Mutating a nanobody against Virulence-associated protein 2

The target is Virulence-associated protein 2 from Helicobacter typhlonius.

Target sequence: MKFGKTDNKRLKSIAFDLDTKALQEHYTKGDWHNAYNDIAAFLGKQHFTLSQGSVYDSTTKFSDRELGFLIETMSEELTWLPHCVKSIRGL

Starting nanobody, numbered sequentially along the chain: QVQLQESGGGLVQPGGSLRLSCAASGTIANSLYLGWYRQAPGKERELVASIFINGVTIYAESVEGRFTISRDNVKNTLYLQMNSLKPEDTAMYYCRDRTTNSWGQGTQVTVSS

Backbone model:
Amino acid sequence: MKFGKTDNKRLKSIAFDLDTKALQEHYTKGDWHNAYNDIAAFLGKQHFTLSQGSVYDSTTKFSDRELGFLIETMSEELTWLPHCVKSIRGL
Amino acid sequence: QVQLQESGGGLVQPGGSLRLSCAASGTIANSLYLGWYRQAPGKERELVASIFINGVTIYAESVEGRFTISRDNVKNTLYLQMNSLKPEDTAMYYCRDRTTNSWGQGTQVTVSS
């Protein structure tokens, strides 16, 4: 058994599904369709790229700690997001 | 700023279950994001599970299918139900509202035979 192991880092995927009714209520930065662009811009700076639909794949490896802080930061910067997600999946 | 206090940890055999509680000193109904984190000796603190204000949940891959996060906005309490526990789940567990600048004392979970 190994002891003192550091973070396990792996490529991550994040899939989002947004509630358009909630977006119309909570997204206040103009046209609510732009919410998808805000997600893409945030995740792009964090080395995630859109692969299809609402799925983003990382190009670098992340630990579970780093993913947790990324989601915290995204929720703080995109304050509408925690109201508007129908599902979010790590893959 | 809400104060959070963890409880419910303990010693359990592999395959066992525990339910952690996180009692808040005030309302959590407006908390955008709540989470459970854990820290094992010699490791950095890691996300275990989180729940958004709208009820959507996120799990670390290592615990998905075994752990369930939930919140009770009436009791102002966050829960973590931990099933099928493994020795690698041994850690100090912390609940967190992201508006908190510090970590509390946590609650120890020890999984060993």

Every structure here is a prediction, and every binding outcome is computed from those structures rather than measured.

1. What happens when the starting design takes L32I in CDR1 and V56L in CDR2? Result: predicted binding is much weaker. In the starting design, L32 rests against the target's T79, P82 and H83, and V56 against its V85 and K86. The mutant cannot be placed reliably on the target. Both side chains stay hydrophobic, so shape may be the problem, though either mutation could be responsible.

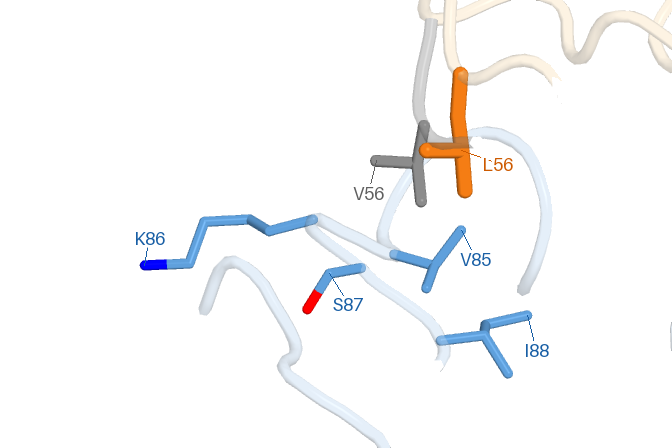
V56L beside target V85, K86, S87 and I88, with the old side chain in gray, the new one in orange and the target's residues in blue. Only one of the repeated predictions is pictured each time, with dashes for its possible hydrogen bonds; the text goes by what most predictions agree on, which may be fewer bonds.

2. How does L32M fare together with I53V in CDR2? Result: the modelled interaction gets weaker. M32 keeps target P82 and H83 but loses T79, while V53 touches P82 and H83 just as isoleucine does. The nanobody's R98 gains contact with target E72, but its N54 loses a backbone-to-backbone hydrogen bond with P82. A looser fit around that proline may explain the decline.

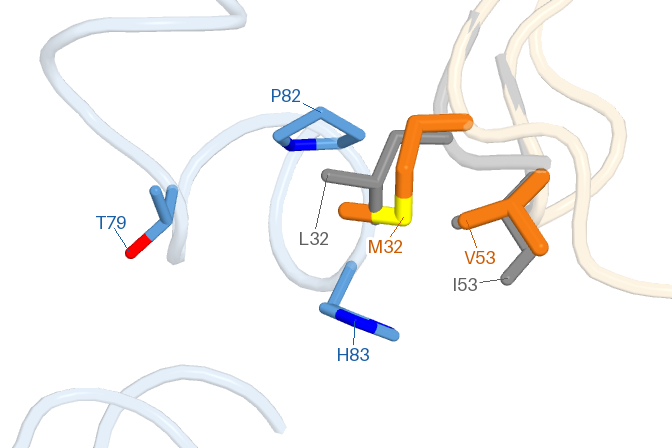
L32M and I53V with target T79, P82 and H83.

3. What about the neighboring CDR2 mutations I53R and N54T? Result: this is a far poorer predicted binder. In the current lead, still the starting design, both residues touch target H83, and N54 hydrogen-bonds to the backbone of P82 and V85. The mutant's position is uncertain. Arginine brings charge to a hydrophobic contact and threonine changes the hydrogen-bonding geometry, so either could be at fault.

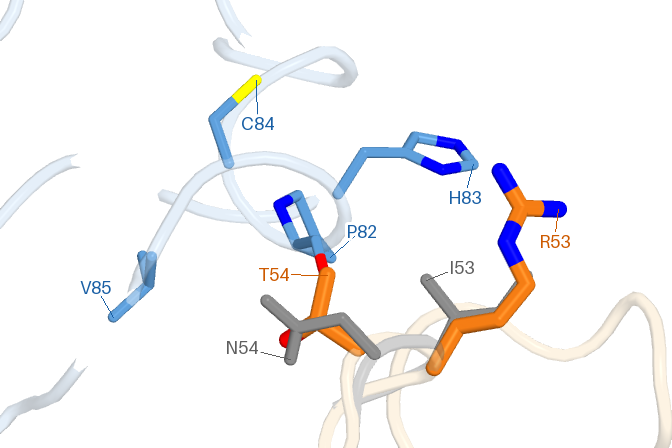
I53R and N54T laid onto the earlier pose, near target P82, H83, C84 and V85.

4. Where does L32S lead when paired with R98Y in CDR3? Result: the pair is predicted to impair binding severely. No dependable binding arrangement emerges. Serine lacks the bulk that L32 sets against target T79, P82 and H83, and tyrosine cannot form R98's salt bridge with target E76. The design does not separate these effects.

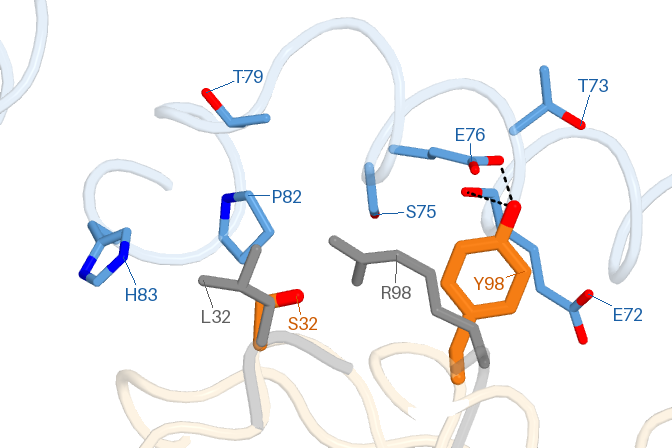
L32S and R98Y among target E72, S75, E76, T79, P82 and H83.

5. What does N54L do by itself? Result: the modelled interaction gets much weaker, and the nanobody has no well-defined placement. Leucine is about the size of asparagine but lacks its amide, which probably supplies the hydrogen bond to the backbone of target V85. This spot seems to need more than bulk.

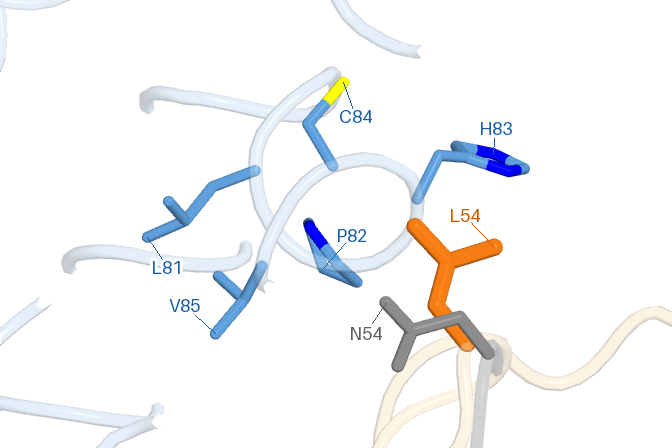
N54L laid onto the earlier pose, near target L81, P82, H83, C84 and V85.

6. And I53L alone? Result: it is predicted to be very harmful. I53 lies against target P82 and H83, and with leucine the model cannot settle on a complex. The two side chains are isomers, so the loss may come from moving the branch away from the backbone, which could alter the fit or the loop's shape.

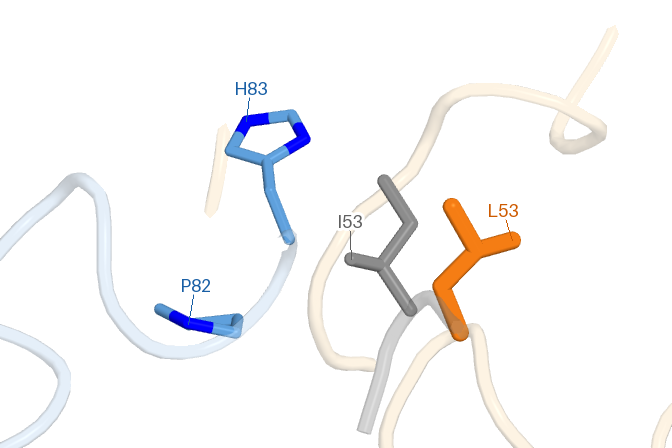
I53L next to target P82 and H83.

7. How do L32F and R98K perform together? Result: predicted binding is far weaker, with no trustworthy docking arrangement. Phenylalanine puts a rigid ring where leucine meets target T79, P82 and H83. Lysine keeps the charge that pairs with target E76, but with less reach. Neither can be singled out, although every design that replaces L32 has so far fallen behind.

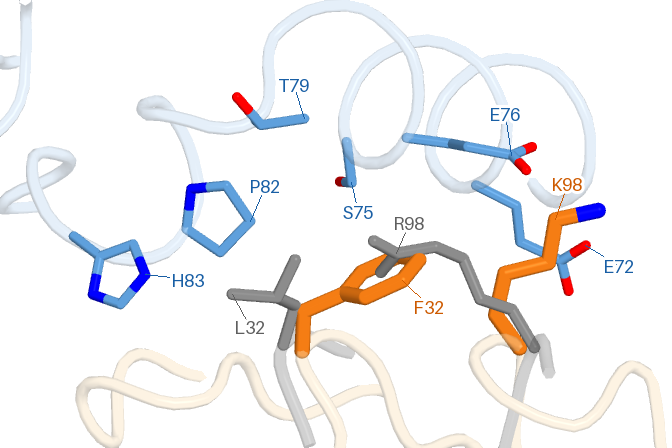
L32F and R98K with target E72, S75, E76, T79, P82 and H83.

8. What comes of Y33L in CDR1 combined with V56N? Result: the design is a much poorer predicted binder. The mutations remove a ring that leans on target E72 and put a polar amide where valine meets target V85 and K86. The prediction leaves the nanobody's position unresolved, so there are no reliable new contacts to compare.

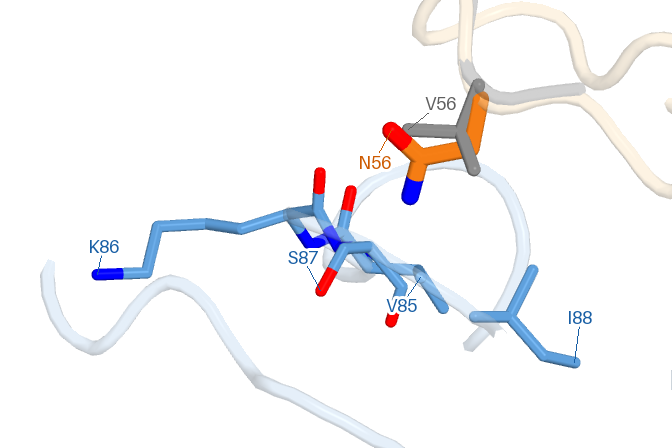
V56N laid onto the earlier pose, beside target V85, K86, S87 and I88.

9. What is the effect of F52Y in CDR2? Result: the mutation is predicted to impair binding sharply, and no convincing complex forms. F52 sits on a hydrophobic patch made of target P82, V85 and I88. Tyrosine's extra hydroxyl may lack room there, or be buried without a hydrogen-bond partner.

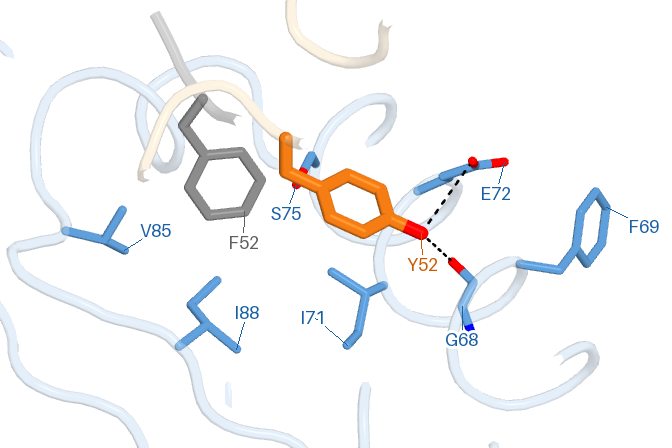
F52Y with target G68, F69, I71, E72, S75, V85 and I88.

10. How does V56N behave on its own? Result: the modelled interaction again gets much weaker, with the placement in doubt. This mutation is therefore enough to account for design 8, which leaves Y33L unjudged. Asparagine, like leucine in design 1, lacks valine's branch next to the backbone, a shape that may suit the contact with target V85 and K86.

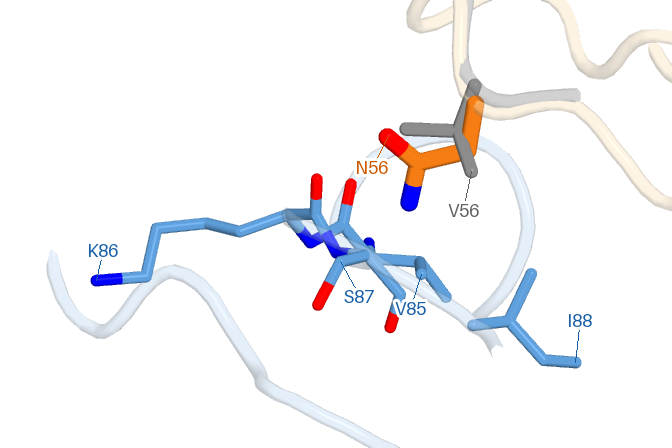
V56N alone, laid onto the earlier pose near target V85, K86, S87 and I88.

11. What follows from N54G? Result: predicted binding is much weaker, and the model finds no secure position for the nanobody. Glycine could in principle keep the backbone bond to target P82, but it has no side chain to touch H83 or reach V85. Together with N54L, this suggests that the amide matters.

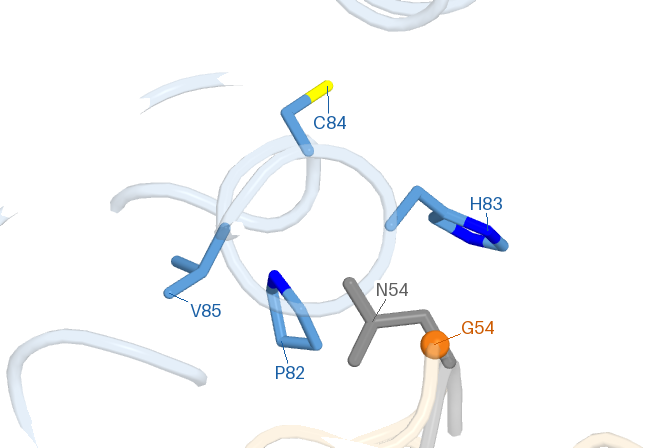
N54G laid onto the earlier pose, near target P82, H83, C84 and V85.

12. What does Y33S do? Result: the modelled interaction gets stronger, and this design becomes the current lead. Tyrosine presses on target E72, whereas serine only grazes it. The nanobody's L47 now reaches E72 and its F52 meets target S75, so removing the ring may let the surfaces settle together differently. The gain comes even though R96 loses its salt bridge with E72 and the nanobody's E61 approaches the like-charged target D64.

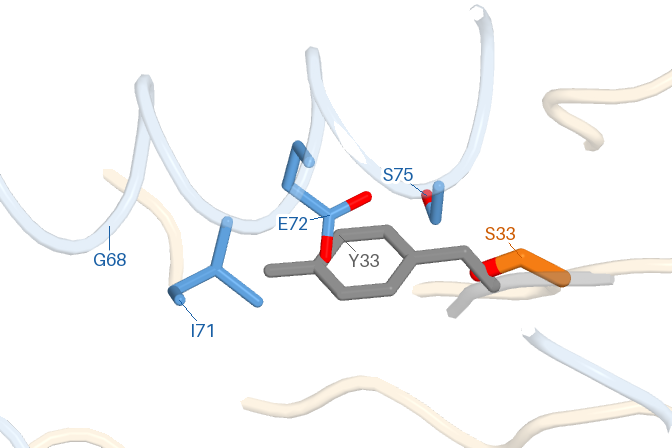
Y33S with target G68, I71, E72 and S75.

13. With S33 in place, how do V56T and R98S fare? Result: the design is a better predicted binder, and both mutations are carried forward. Threonine keeps valine's branched shape and adds a hydroxyl, and T56 hydrogen-bonds to the backbone of target V85. In the preceding lead, R98 forms salt bridges with target E72 and E76 and a hydrogen bond to the E72 backbone, whereas S98 just brushes E76. Hydrogen bonds from the nanobody's R45 to target R65 and from its N54 to the P82 backbone also disappear. The new bond may help, but the contacts do not fully explain the gain, and neither mutation is tested alone.

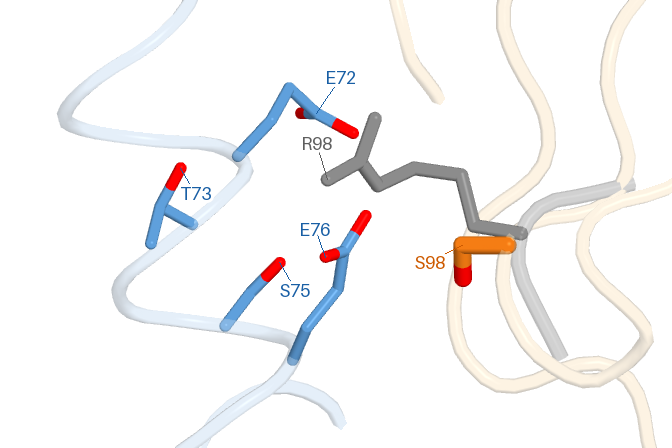
R98S near target E72, T73, S75 and E76.

14. What happens with S50K in CDR2? Result: it is predicted to be very harmful. In the current lead, S50 hydrogen-bonds to target E72. Lysine might seem a natural partner for a glutamate, yet the mutant cannot be docked with any certainty. Its long side chain may not fit the space that serine occupies.

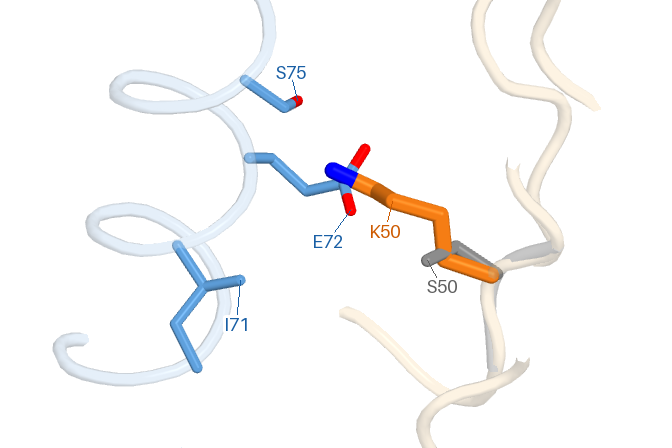
S50K laid onto the earlier pose, beside target I71, E72 and S75.

15. And S50D at the same position? Result: predicted binding is far weaker, again without a reliable complex. Aspartate would replace a hydrogen-bond donor with a negative charge beside target E72. Since both charges fare badly, the position probably favors a small, neutral side chain.

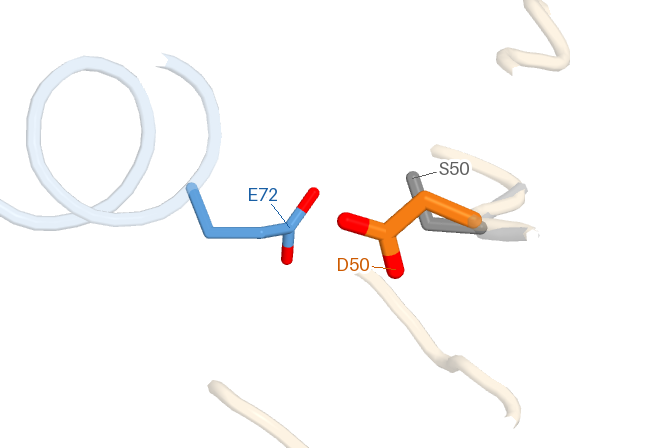
S50D laid onto the earlier pose, next to target E72.

16. What does I58W in CDR2 bring? Result: it is predicted to improve binding, and the design becomes the current lead. Isoleucine touches only target I88, while tryptophan spreads over L67, I71, I88, R89 and G90, spanning a helix and a strand. The nanobody's T56 also gains close contact with target V85, although its F52 loses I88. The broad ring probably covers hydrophobic surface that isoleucine leaves exposed.

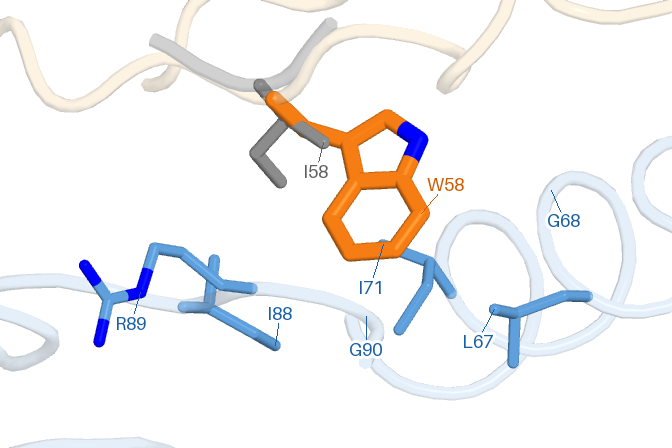
I58W with target L67, G68, I71, I88, R89 and G90.

Design 16 is the best overall. It carries Y33S, V56T, I58W and R98S, its predicted binding is much stronger than the starting design's, and its interface is modelled with confidence.

Final sequence: QVQLQESGGGLVQPGGSLRLSCAASGTIANSLSLGWYRQAPGKERELVASIFINGTTWYAESVEGRFTISRDNVKNTLYLQMNSLKPEDTAMYYCRDSTTNSWGQGTQVTVSS

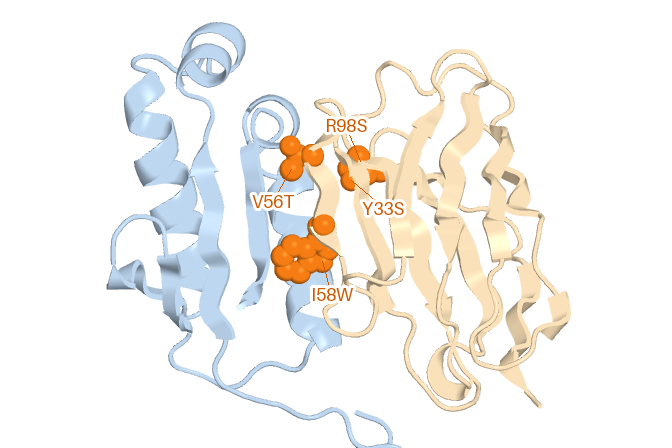
The whole final complex, with the target in pale blue, the nanobody in pale orange and the side chains that differ from the start as orange spheres.

So what does this target want from a binder? The predictions favor an interface built largely on CDR2. Around target P82, H83 and V85, they favor the nanobody's hydrophobic L32, F52 and I53, with N54 and a short, branched T56 hydrogen-bonding to the target backbone. Position 58 suits a large aromatic that covers target L67, I71 and I88 through G90.

Near the acidic target E72 and E76, the predictions favor serine at nanobody positions 33 and 50, and accept it at 98 alongside T56. In the final model, the nanobody's Y37 hydrogen-bonds to E72 and its R96 forms salt bridges with both glutamates, though neither position is varied here. The changes to avoid are a charge at 50, a hydroxyl on the ring at 52, loss of the amide at 54, leucine at 53 and asparagine at 56. Replacing L32 also looks risky, although it is only tested alongside other mutations.